The target is the UPF0125 protein Lade_1434 from Legionella.

Target sequence: MLQVEVIYISQDQRIFHKKLTCPVESTVREVIILSGLYNRHPETKEFAVGIFSKPANLDDPVKQGDRIEVYRPLLIDPKESRRQRAKKKTSVGLSR

Starting minibinder sequence: MSAEERFRRAVERFKRIADLYAREAEELEEEAKRKYRRGFRLAIELLRFIEEVQRMLGTPGGAEEVVRNASMFEIRMAAYVLEIEELLQ

Predicted starting complex, target first:
């Protein structure tokens, strides 16, 4: 049995933090399922994951002591922000 | 709300989050000095990480990086606090 943990922080800064045991050869996905995260926070089912701040895959095996991290996605791309600003400038009454 | 305003709000939101953790880390550092050598080291590491994040937020390129990876940065700060709190229990 391995000792691992799962952590997720929602947009409103609520922390889901669960320490649990899992079988040897368990994957990141299986540990997240065992933790109850997907039931408590269904929005996380398609979110990116990591281990100790490094990107991981849901099918990666876990190791003793791993901290599995579930990352909420960026809702807005900074490049998109610049594009929106450019569109606003053209509305100032010019007939072209 | 425009995409530009959403980005500005995300930056301001993360600045407030970083300030909150900085205050909490300072309080934990004082408590740890007298009791736990490991907890004290973790508090110093957390403060150094927060200072780096705050420095990044002070530039447009750094702010983009923090916002793009906001969830990861938040989890790193929270994980330090959770570990320190466990040691001090």

All structures and binding outcomes described here are computed predictions, not measurements.

## Variant 1: P60L

P60L scores below the starting design. Binder Pro60, in helix 3, makes no lasting contact with the target, yet with leucine there the binder cannot be placed reliably. The contacts do not explain this, though proline restricts the backbone and may help set the shape of the helix.

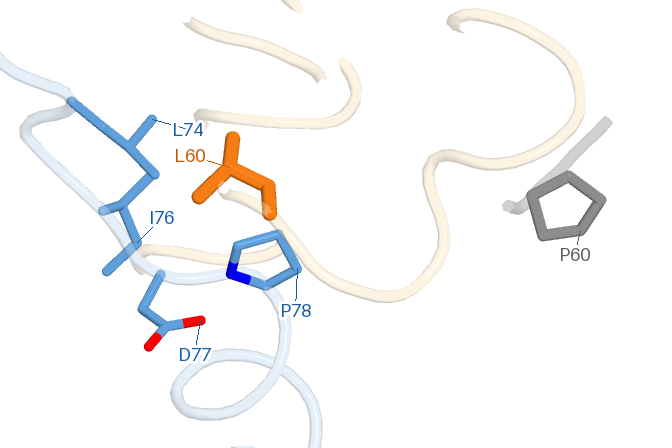
P60L overlaid on the earlier pose near target Leu74, Ile76, Asp77 and Pro78, with the old side chain gray, the new one orange and target residues blue. The close-ups each come from a single predicted structure, whose polar contacts are dashed; the text follows the consensus of the predictions, so the two can differ.

## Variant 2: I17E + I75R + E86D

I17E + I75R + E86D comes out far behind the starting design in the prediction, with no dependable binding mode. Beforehand, binder Ile17 rests against target Gln13, binder Ile75 sits among target Ile7, Ile9, Glu69 and Tyr71, and binder Glu86 forms a salt bridge with target Lys19. The mutations put charges at two packing positions and shorten the acid in the bridge. Arginine in a largely hydrophobic patch is a likely problem, but any of the three could contribute.

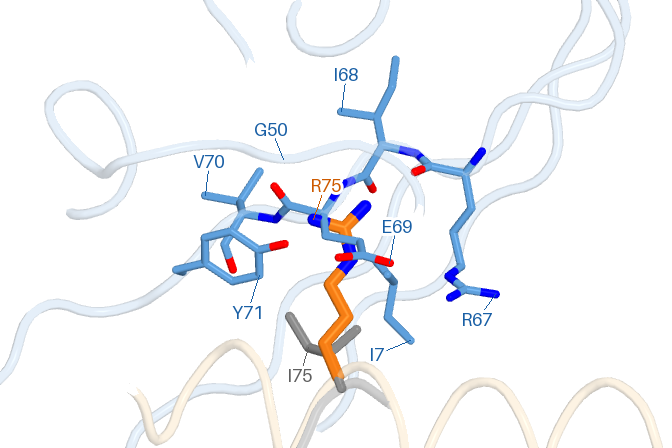
I75R overlaid on the earlier pose, with target residues including Ile7, Arg67, Glu69 and Tyr71.

## Variant 3: F14E

F14E is predicted to be advantageous and becomes the running best. Neither side chain at this helix 1 position holds a contact with the target, but the binder shifts. Its Val67 now meets target Leu74, while its Arg6 leaves target Ile76. Binder Arg13 loses a hydrogen bond to the backbone of target Gln11 and moves away from the like charge of target Arg72. The benefit appears to be indirect.

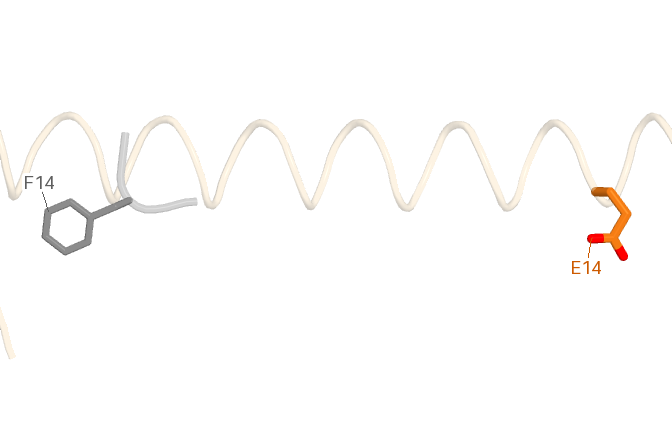
F14E, with the old binder overlaid on the new pose and no target residue near enough to draw.

## Variant 4: L20R

Adding L20R is predicted to be tolerated, scoring level with the running best, and it is not kept. In helix 1, neither the binder's leucine nor the longer, charged arginine engages the target consistently. The contact between binder Val67 and target Leu74 disappears at no evident cost.

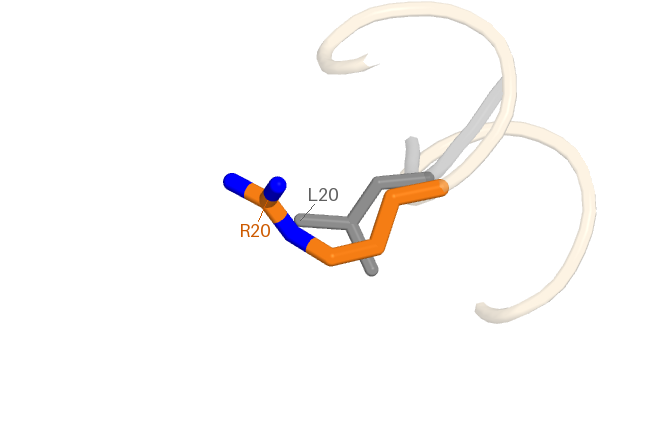
L20R, with the old binder overlaid on the new pose and no target residue within drawing range.

## Variant 5: E27K + L47K + M72A

E27K + L47K + M72A underperforms the running best in silico. Binder Met72, in helix 3, spans target Ser53 and Tyr71, whereas alanine reaches only Tyr71. Binder positions 27 and 47 stay off the target, though both lysines make the binder more positive.

The pose also moves: binder Arg13 regains its bond to target Gln11 near target Arg72, binder Ile17 meets target Gln13, and binder Val67 leaves target Leu74. The loss cannot be assigned to one mutation.

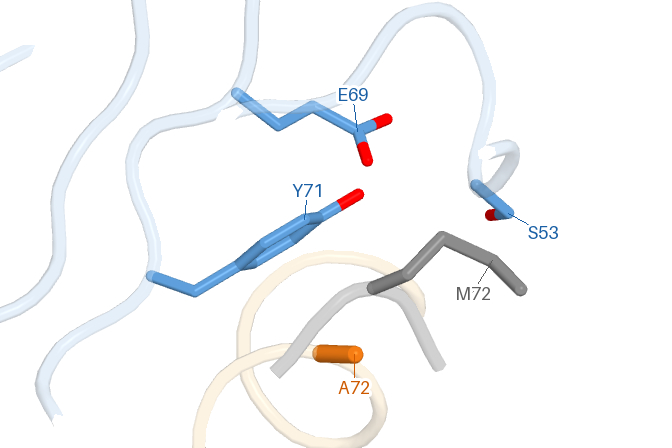
M72A beside target Ser53, Glu69 and Tyr71.

## Variant 6: P60L

P60L, now on the F14E background, is predicted to be severely damaging. Again the binder's proline has no stable target contact to lose, and again the leucine variant has no trustworthy placement. The same direction on two backgrounds suggests a structural role for Pro60.

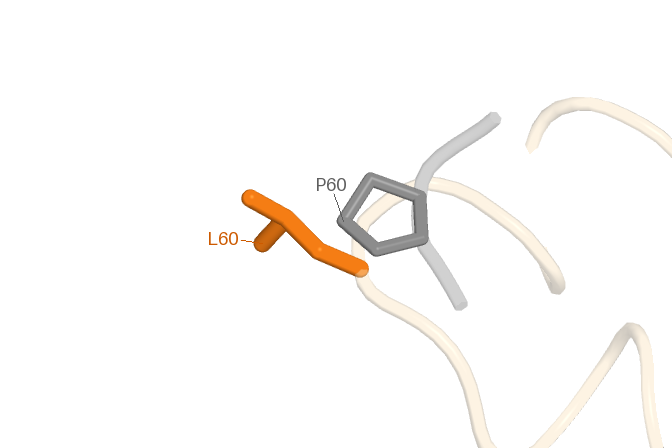
P60L overlaid on the earlier pose, with no target residue close enough to show.

## Variant 7: R68Y + I75L + E86K

R68Y + I75L + E86K is a far poorer predicted binder than the running best, and its position on the target is uncertain. Binder Arg68 has no persistent contact beforehand. Leucine keeps binder position 75 hydrophobic but branches differently, which may spoil the fit against target Ile7, Ile9, Glu69 and Tyr71. E86K replaces the salt-bridge partner of target Lys19 with a like charge. Both are plausible causes, and neither is isolated.

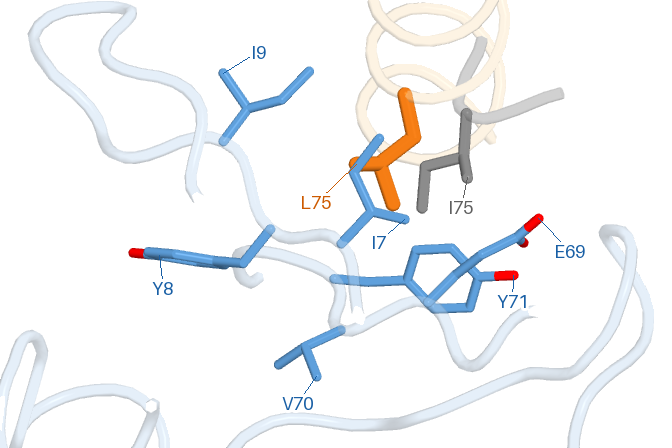
I75L among target residues including Ile7, Ile9, Glu69 and Tyr71.

## Variant 8: L20R + E29Y + Y36N

L20R + E29Y + Y36N scores far above the running best, and all three mutations are carried forward with F14E. The pose shifts, and binder Arg20 hydrogen-bonds to target Gln13, which a leucine side chain cannot do. Binder Ile17 also settles against Gln13, and binder Arg13 bonds to the backbone of target Gln11, close to target Arg72. Binder Val67 releases target Leu74.

Binder positions 29, in helix 1, and 36, in a loop, hold no target contact before or after. Since L20R alone is neutral, one or both of the other mutations seem necessary, perhaps by altering how helix 1 is presented.

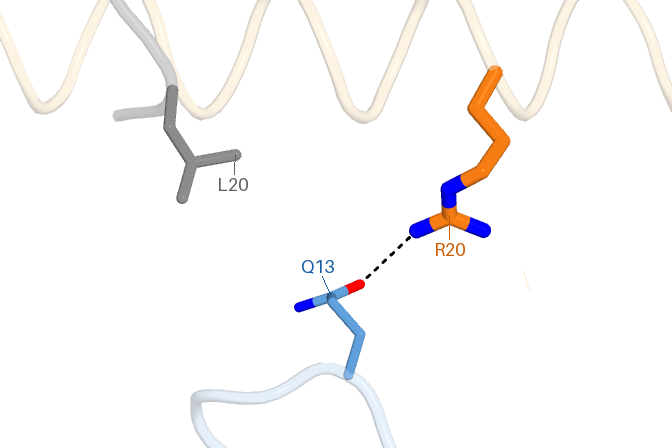
L20R beside target Gln13, with the old binder overlaid on the new pose.

## Variant 9: R68Q

R68Q comes out even with the new running best in the prediction and is not adopted. Binder Arg68 only grazes target Leu74, while the shorter, neutral glutamine lies against target Leu74 and Pro78. Extra contact at this part of helix 3 brings no clear gain.

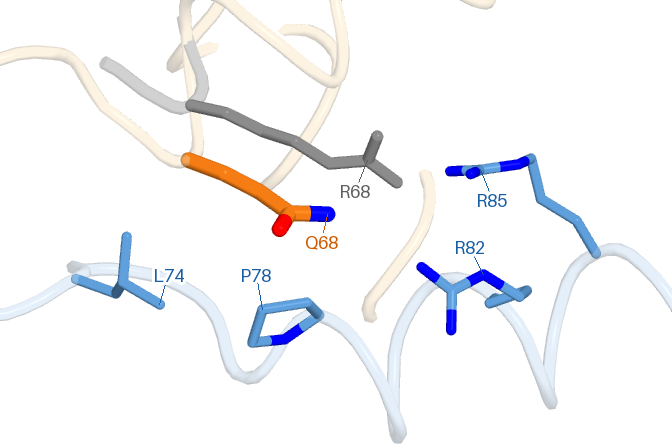
R68Q with target Leu74, Pro78, Arg82 and Arg85.

## Variant 10: A79E

A79E is predicted to be damaging. Binder Ala79, in helix 3, fits against target Arg67. Glutamate forms a salt bridge with that arginine and reaches target Ile7, but it also approaches the negative charge of target Glu69. Repulsion, together with the cost of holding a carboxylate beside a hydrophobic residue, probably outweighs the new bridge.

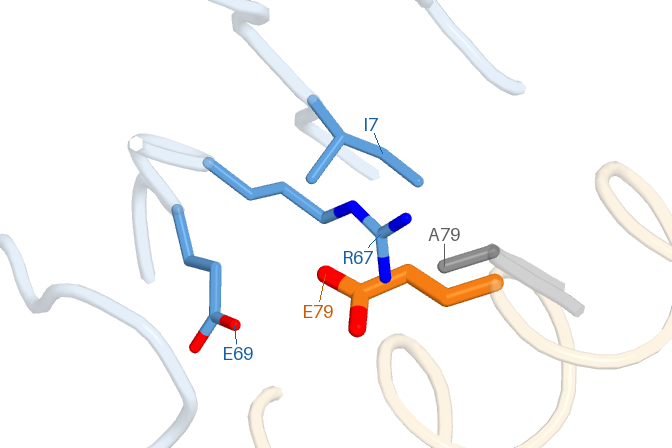
A79E with target Ile7, Arg67 and Glu69.

## Variant 11: Y21R

Y21R scores about the same as the running best, which stays in place. Binder Tyr21, in helix 1, brushes target Ile9 and Ile15, and arginine keeps only a faint contact with Ile15. The position seems peripheral enough to accept a charge in place of a ring.

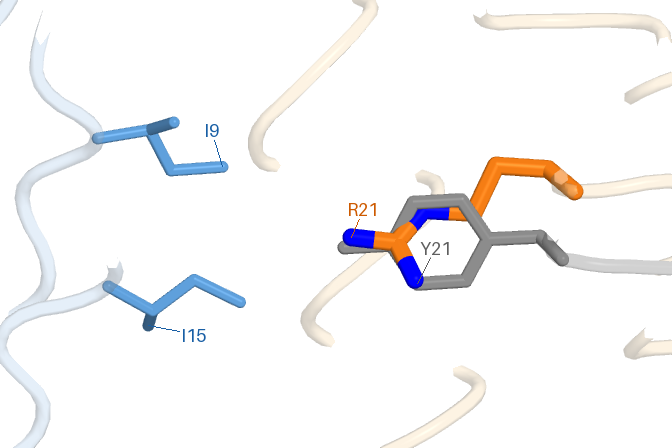
Y21R near target Ile9 and Ile15.

## Variant 12: A3I + R13I + R20K

A3I + R13I + R20K is predicted to be tolerated, leaving the running best unchanged. None of the new helix 1 side chains holds on to the target. Gone are the glancing contact of binder Ala3 with target Glu80 and the hydrogen bonds from binder Arg13 and Arg20 to target Gln11 and Gln13, respectively. Removing Arg13 also takes a positive charge away from target Arg72. Either that relief offsets the losses, or these bonds contribute little.

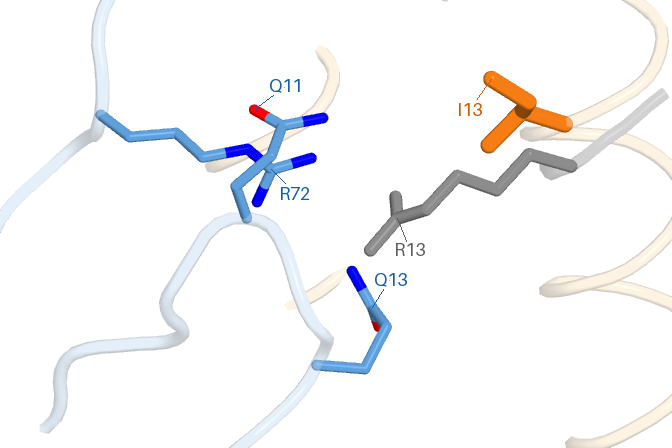
R13I with target Gln11, Gln13 and Arg72.

## Variant 13: Y21W

With Y21W, the design performs on a par with the running best in silico, and the mutation is not retained. The larger ring sits properly against target Ile15, where tyrosine only skims that residue and target Ile9. Meanwhile binder Arg20 loses its hydrogen bond to target Gln13. The two changes may cancel, or both may be minor.

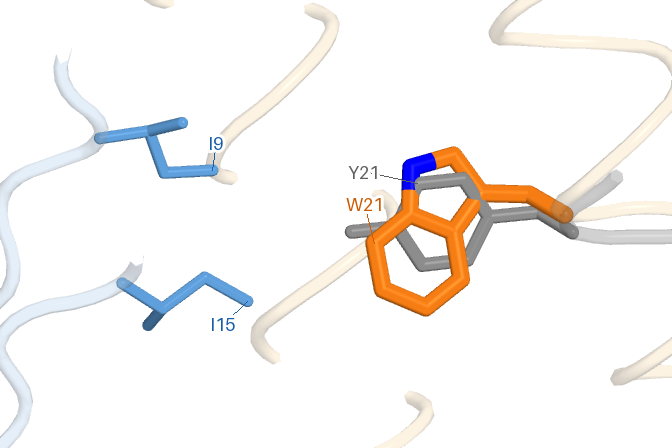
Y21W near target Ile9 and Ile15.

## Variant 14: E45R + M72A + R76K

E45R + M72A + R76K comes out neither ahead nor behind in the prediction and is set aside. Binder Ala72 again keeps target Tyr71 and gives up target Ser53. Binder position 76 brushes Ser53 with either basic side chain, and position 45, in helix 2, stays out of the interface. Methionine therefore looks dispensable here. This hints that the lysines matter in variant 5, although the backgrounds differ.

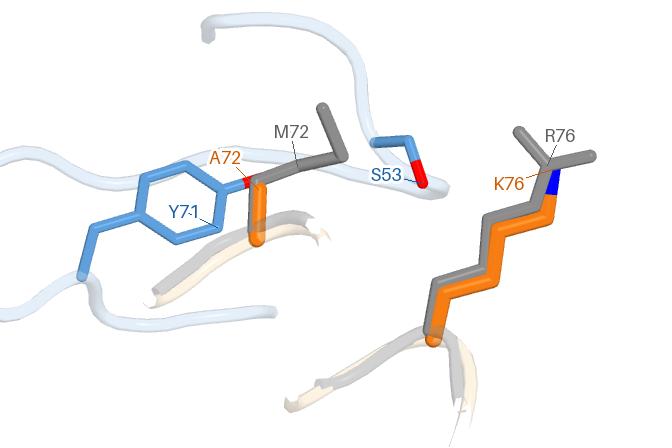
M72A and R76K beside target Ser53 and Tyr71.

## Variant 15: R68N + M72Q + E74S

R68N + M72Q + E74S scores far below the running best. Binder Glu74 forms a salt bridge with target Arg72 and a hydrogen bond with target Gln13, while the short, neutral serine hardly reaches those residues or target Ile9. Binder Arg20 also loses its bond to Gln13. Binder Asn68 lies against target Leu74, and binder Gln72 retains target Tyr71 but not Ser53.

Because other substitutions at binder positions 68 and 72 are tolerated, E74S is the likeliest cause, though it is not tested alone.

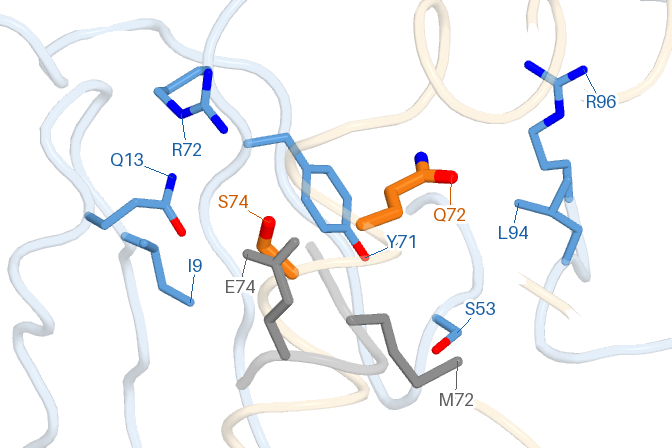
E74S and M72Q with target residues including Ile9, Gln13, Ser53, Tyr71 and Arg72.

## Variant 16: I17N

I17N is a poorer predicted binder than the running best. Binder Ile17 presses against target Gln13, whereas the polar asparagine makes only slight contact, and the bond from binder Arg20 to Gln13 is lost. That bond also disappears in variants 12 and 13 without penalty, so the missing nonpolar packing is the more probable explanation.

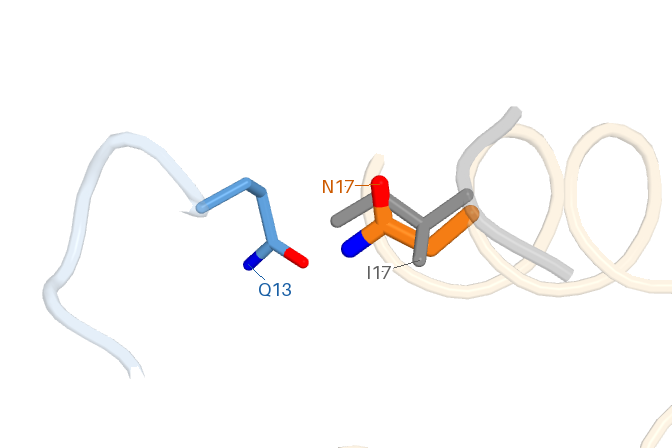
I17N beside target Gln13.

## The overall best and what the target favors

The best design is variant 8, which carries F14E + L20R + E29Y + Y36N. It scores far above the starting design, and its interface is predicted with confidence.

Final sequence: MSAEERFRRAVEREKRIADRYAREAEELYEEAKRKNRRGFRLAIELLRFIEEVQRMLGTPGGAEEVVRNASMFEIRMAAYVLEIEELLQ

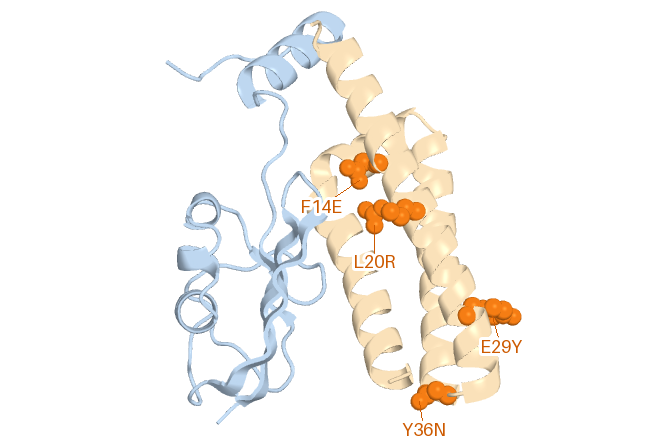
The whole final complex, with the target pale blue, the binder pale orange and the side chains that differ from the start as orange spheres.

The predictions favor an interface built on binder helix 3. Its Ile75 supplies a hydrophobic side chain for the target patch of Ile7, Ile9 and Tyr71, and its Glu74 supplies an acid for target Arg72 and Gln13. Binder Glu86 pairs with target Lys19. The evidence for all three comes from combined mutations. At binder position 79, small, neutral alanine is preferred to glutamate. Binder Ser71 bonds to the backbone of target Arg72 and binder Leu82 covers target His17, but neither is varied.

Elsewhere on the binder, the predictions favor nonpolar Ile17 against target Gln13, proline at 60, glutamate at 14, and Arg20, Tyr29 and Asn36 as a set. Most of these make no direct contact, so positions outside the interface deserve attention. Binder positions 3, 13, 20, 21, 68 and 72 accept some substitutions without gain. The predictions argue against replacing binder Pro60 with leucine, putting polar or charged residues at 17 or 75, removing the acids at 74 or 86, and adding a salt bridge that brings its own charge next to target Glu69.